Engineer: The target is an AraC effector-binding domain-containing protein from Corynebacterium, possibly just one domain of it: MKIEMTTVPAHHILSIRDTVPLDSIPTFLKPSYERIEALVNEAGIKEEACRAYTYSMSPDEIDIAAAYVIAEQDLDVIRAAVEESNNSDSNGAFGGLELIEFDERNAAMTVHHGSYNKLGDSWSAFAQELATEGFKVSEPTFEDYVDRGDDSSTAEAVTNLYWYLSH

The starting antibody Fv is: VH: QVQLVQSGAEVKKPGSSVKVSCEASGVDLDDYIYSWVRQAPGQGLEWMGGIDPLEGEANYAQKFQGRVTITADGLTSTVYMELSRLRSEDTAVYFCARWLNYGGGFLNAFDIWGQGTMVTVSA VL: DIQMTQSPSSLSASVGDRVTITCRASQSIGKNLNWYQQKPGKAPSLLIFSADFLRSGVPSRFSGSGSGTDFTLTISSLQPEDFATYYCQQKKGDYITFGQGTKVEIK

Where is the site?

Analyst: It spans helices, strands and loops, including charged K30, K118 and D121 and nonpolar L22, M57 and W123. Binder residues carry HC or LC for heavy or light chain, numbered sequentially along each; unprefixed residues are the target's. Every structure and outcome here is computed, with no affinity measured.

Engineer: One mutant combines HC D52Y, HC F106I and LC F49L. HC D52 hydrogen-bonds to S115 and N117, HC F106 lies against M57, S58 and P59, and LC F49 meets P59. How does it fare?

Analyst: It is predicted to bind far worse than the start. The tyrosine touches N117 without those hydrogen bonds, and both smaller replacements leave P59. Polar and nonpolar losses may each contribute.

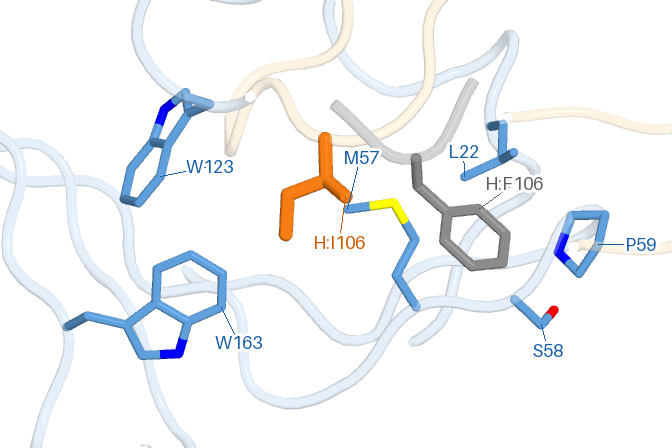
HC F106I near M57, S58 and P59, with the old side chain gray, the new one orange and target residues blue. These views use one predicted model apiece and draw its polar contacts as dashes; some don't hold up in repeat predictions, and the text doesn't count them.

Engineer: What about HC D30E, HC D52N, LC I29L and LC L54F? HC D30's backbone bonds to N117, HC D52 holds S115 and N117, LC I29 has no stable contact, and LC L54 grazes P59.

Analyst: The combination is computed to be unfavorable. HC N52 keeps the hydrogen bonds but fits less closely against N117 and K118, while the other edited positions change little. Losing negative charge beside K118 may matter.

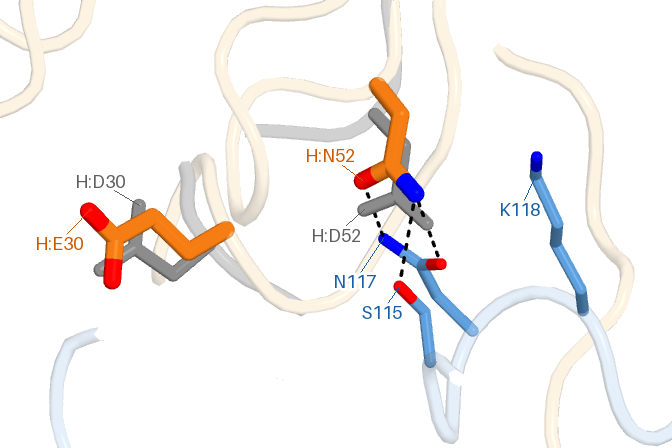
HC D52N and HC D30E beside S115, N117 and K118.

Engineer: And HC E55D alone? The glutamate bonds to S115's backbone and forms a salt bridge with K118.

Analyst: This mutant is predicted to bind better and becomes the incumbent, the best so far. Aspartate loses the backbone bond but keeps the bridge. HC D52 and HC E57 now pair with K118 too, while LC D94 lets go. The shorter side chain probably helps the neighboring acids gather around the lysine.

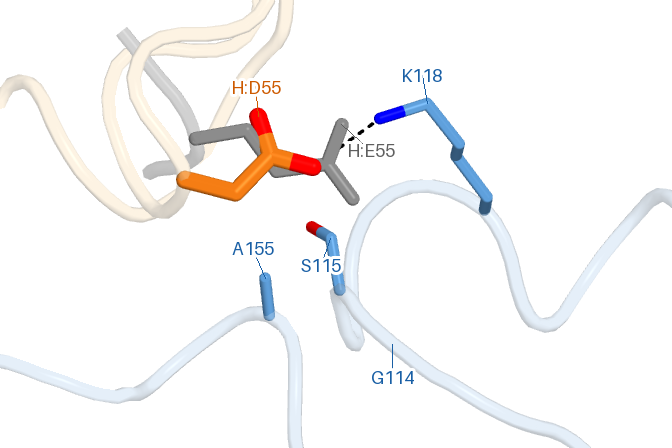
HC E55D beside S115 and K118.

Engineer: Take HC G104L with LC F53W. The glycine only skims M57, G120, W123 and S124; the phenylalanine rests on P59.

Analyst: The pair is computed to be favorable, and both carry forward. Leucine nestles against T54, M57 and W123, and tryptophan covers S58 and P59, which HC F106 relinquishes. Burying more nonpolar surface plausibly helps, though neither edit is isolated.

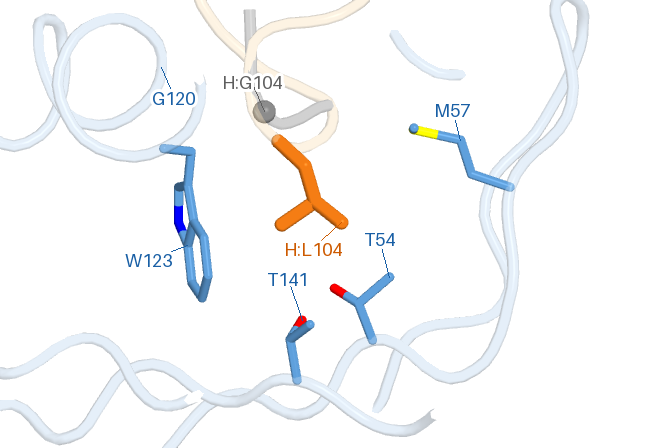
HC G104L among T54, M57 and W123.

Engineer: What of HC D28E, HC D30Q, HC D31Q and HC G103R? HC D28 and HC D31 pair with K30, HC D30's backbone bonds to N117, and HC G103 brushes I25, M57 and I62.

Analyst: Predicted binding is worse than the incumbent's. Arginine bridges to E143 and hydrogen-bonds to T54 and A52's backbone, but the edited acids no longer pair with K30. That loss may outweigh the gains.

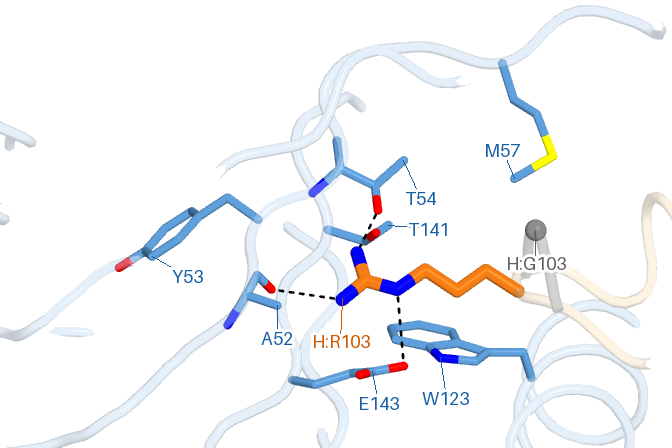
HC G103R near A52, T54, W123 and E143.

Engineer: Consider HC D30N, HC D55S and LC K91V. The originals meet N117 through the backbone, K118 by a salt bridge and D121 by a salt bridge, respectively.

Analyst: These edits are computed to be unfavorable. The backbone bond survives, but serine and valine cannot form salt bridges, and HC D52 also releases K118. Lost charge pairing is the likely cost.

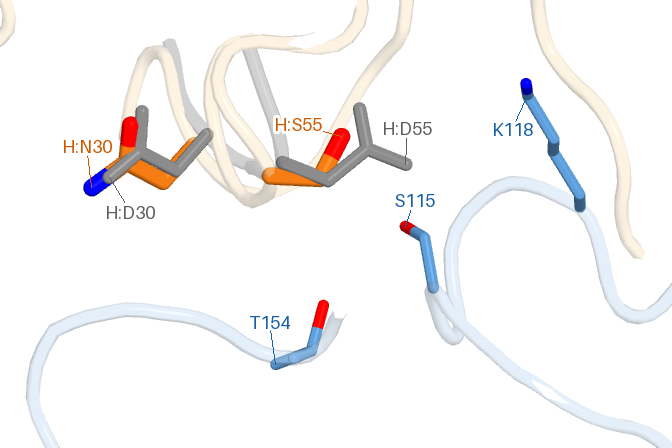
HC D55S and HC D30N with S115, K118 and T154.

Engineer: How about HC L100K and HC L104M? HC L100 touches D23, and HC L104 sits against T54, M57 and W123.

Analyst: The mutant is predicted to bind worse. Lysine gains a bridge to D23, but HC Y32 loses its bond to that residue's backbone. Methionine meets T54 and T141 while leaving M57 and W123, so branched leucine may fit this patch better.

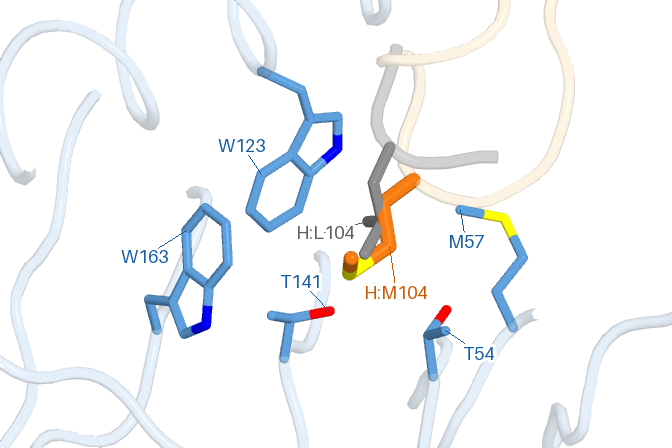
HC L104M among T54, M57, W123 and T141.

Engineer: And LC K91R by itself, where lysine pairs with D121?

Analyst: It is computed to be unfavorable. Arginine keeps the bridge, while HC D55 slips from S115 and HC L104 from T54. The local contact doesn't explain the drop.

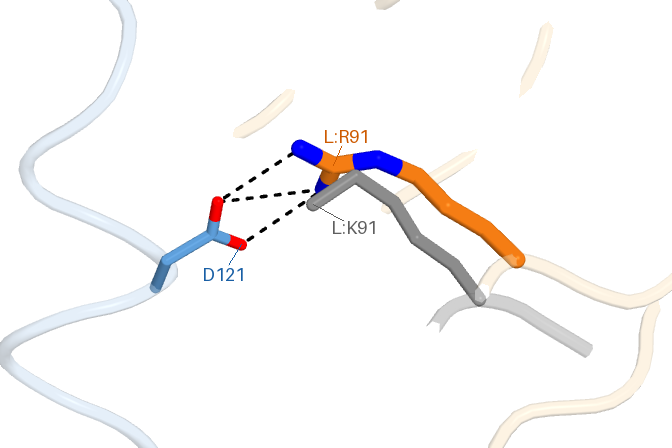
LC K91R beside D121.

Engineer: Suppose we have HC E57G and HC G103M. In the incumbent, HC E57 only grazes K118, and HC G103 lightly meets I25, M57 and I62.

Analyst: Predicted binding is far worse. HC G57 has no stable contact, methionine lies against E143, and HC D52 loses its K118 bridge, though LC D94 regains one. Both mutants enlarging HC G103 fare worse, hinting at limited room, but both include other edits.

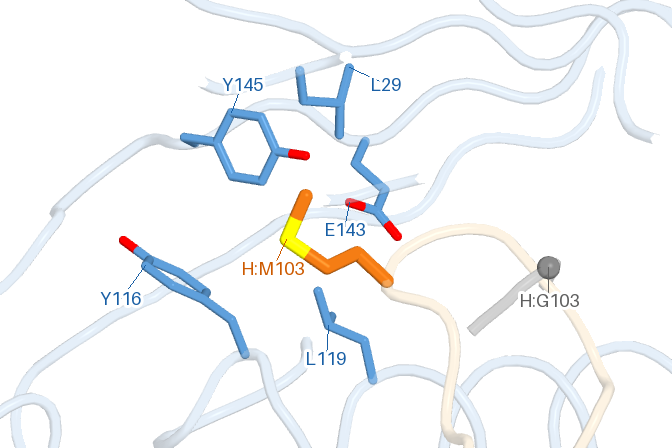
HC G103M near L119, E143 and Y145, with the old binder overlaid on the new pose.

Engineer: What happens with HC D31E and HC D52L? HC D31 contacts P26 and K30; HC D52 bonds to S115 and N117 and pairs with K118.

Analyst: The pair is computed to be strongly unfavorable. Glutamate leaves P26 and K30, bonding to N117 through its backbone. Leucine merely touches N117, and HC D55 loses K118 too. A hydrocarbon side chain probably disrupts this polar network.

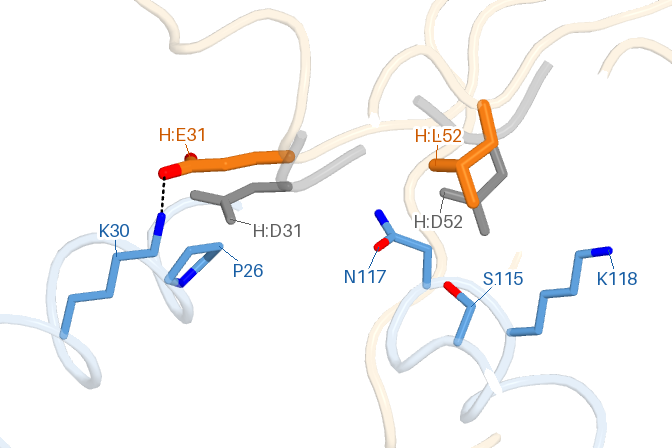
HC D52L and HC D31E with P26, K30, S115, N117 and K118.

Engineer: Another mutant has HC Y34W, HC L54G, HC L107I and LC K91R. HC Y34 lacks stable contact, HC L54 leans on Y116 and T154, HC L107 meets L22, and LC K91 pairs with D121.

Analyst: It is predicted to bind better, and all these edits enter the incumbent. HC G54's backbone hydrogen-bonds to T154, perhaps because removing the side chain allows a closer approach. The other edited positions keep their roles. Since LC K91R is unfavorable alone, the gain probably comes from its companions or the combination.

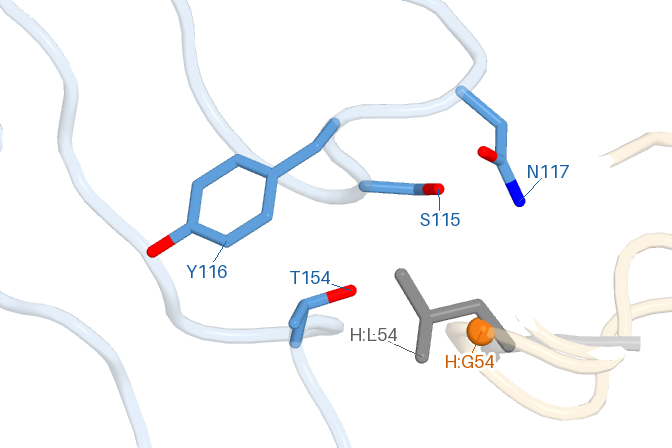
HC L54G near Y116 and T154.

Engineer: What about HC D55E, HC R98P, HC I107V and LC S56G? In order, the current residues pair with K118, pair with D23, touch L22 and hydrogen-bond to D60.

Analyst: This one is predicted to bind much worse. Proline loses D23, while the other edited positions keep their partners. HC D52 releases K118, consistent with the earlier preference for HC D55. Proline may also distort the base of HC's third binding loop.

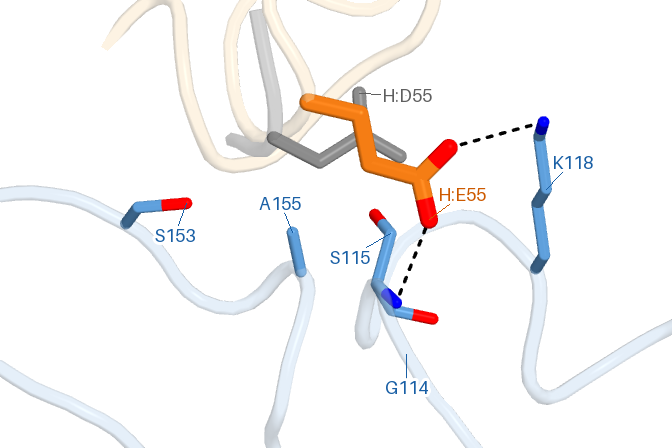
HC D55E beside S115, K118 and A155.

Engineer: And LC N32Q? The asparagine now only brushes S124.

Analyst: Predicted binding is essentially unchanged, so the incumbent stays. Glutamine brushes S124 too; this light contact seems to tolerate either amide.

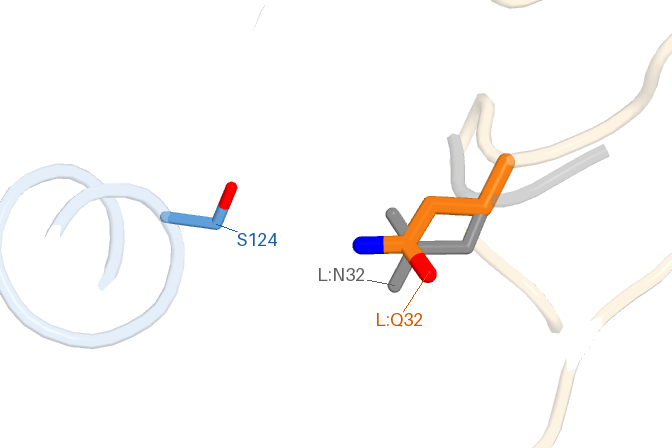
LC N32Q beside S124.

Engineer: Take HC I33L, HC W99F and HC A109Y. HC I33 lies against N117 and K118; the others have no stable target contact.

Analyst: Together they are computed to be favorable and carry forward. Leucine keeps both contacts, phenylalanine has none, and tyrosine grazes L22. HC Y32 gains P26 and HC N101 engages K118 and G120 more closely, while HC Y32 and HC R98 release D23. Indirect loop reshaping may explain the gain.

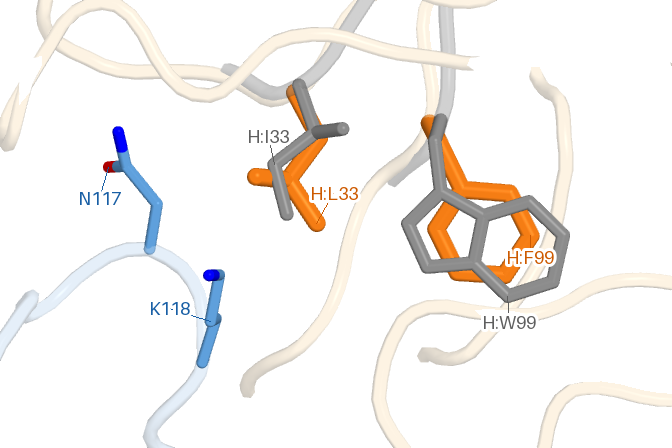
HC I33L and HC W99F with N117 and K118.

Engineer: Which design is best overall?

Analyst: That last mutant, predicted to bind far better than the start, with a confidently modelled interface: VH: QVQLVQSGAEVKKPGSSVKVSCEASGVDLDDYLWSWVRQAPGQGLEWMGGIDPGDGEANYAQKFQGRVTITADGLTSTVYMELSRLRSEDTAVYFCARFLNYGLGFINYFDIWGQGTMVTVSA VL: DIQMTQSPSSLSASVGDRVTITCRASQSIGKNLNWYQQKPGKAPSLLIFSADWLRSGVPSRFSGSGSGTDFTLTISSLQPEDFATYYCQQRKGDYITFGQGTKVEIK

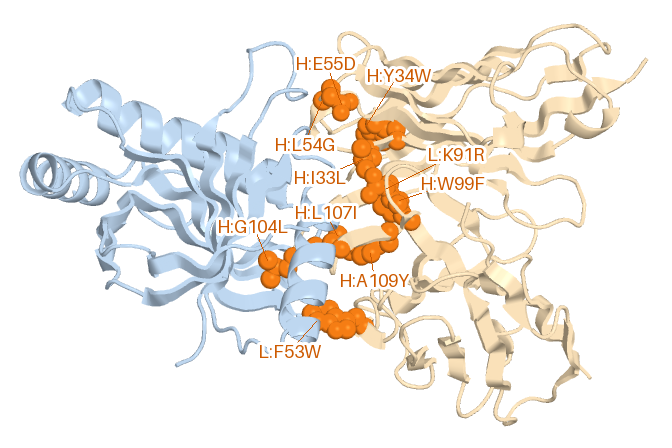
The final complex, with the target pale blue, the binder pale orange and side chains that differ from the start as orange spheres.

Engineer: So what does this target want from a binder?

Analyst: The predictions favor short acids at HC 52 and HC 55 around K118, and aspartates at HC 28 and HC 31 facing K30. D121 takes a positive partner at LC 91 and hydrogen bonds from HC N101. The favored design sets leucine at HC 104 against T54 and W123, aromatics at LC 49, LC 53 and HC 106 over M57 to P59, and glycine at HC 54 beside T154.

The predictions disfavor lengthening HC D55 and, more tentatively because those edits come in groups, neutralizing these acids, enlarging HC G103 or placing proline at HC 98. They also suggest that a new salt bridge is no guarantee of improvement when established contacts are lost.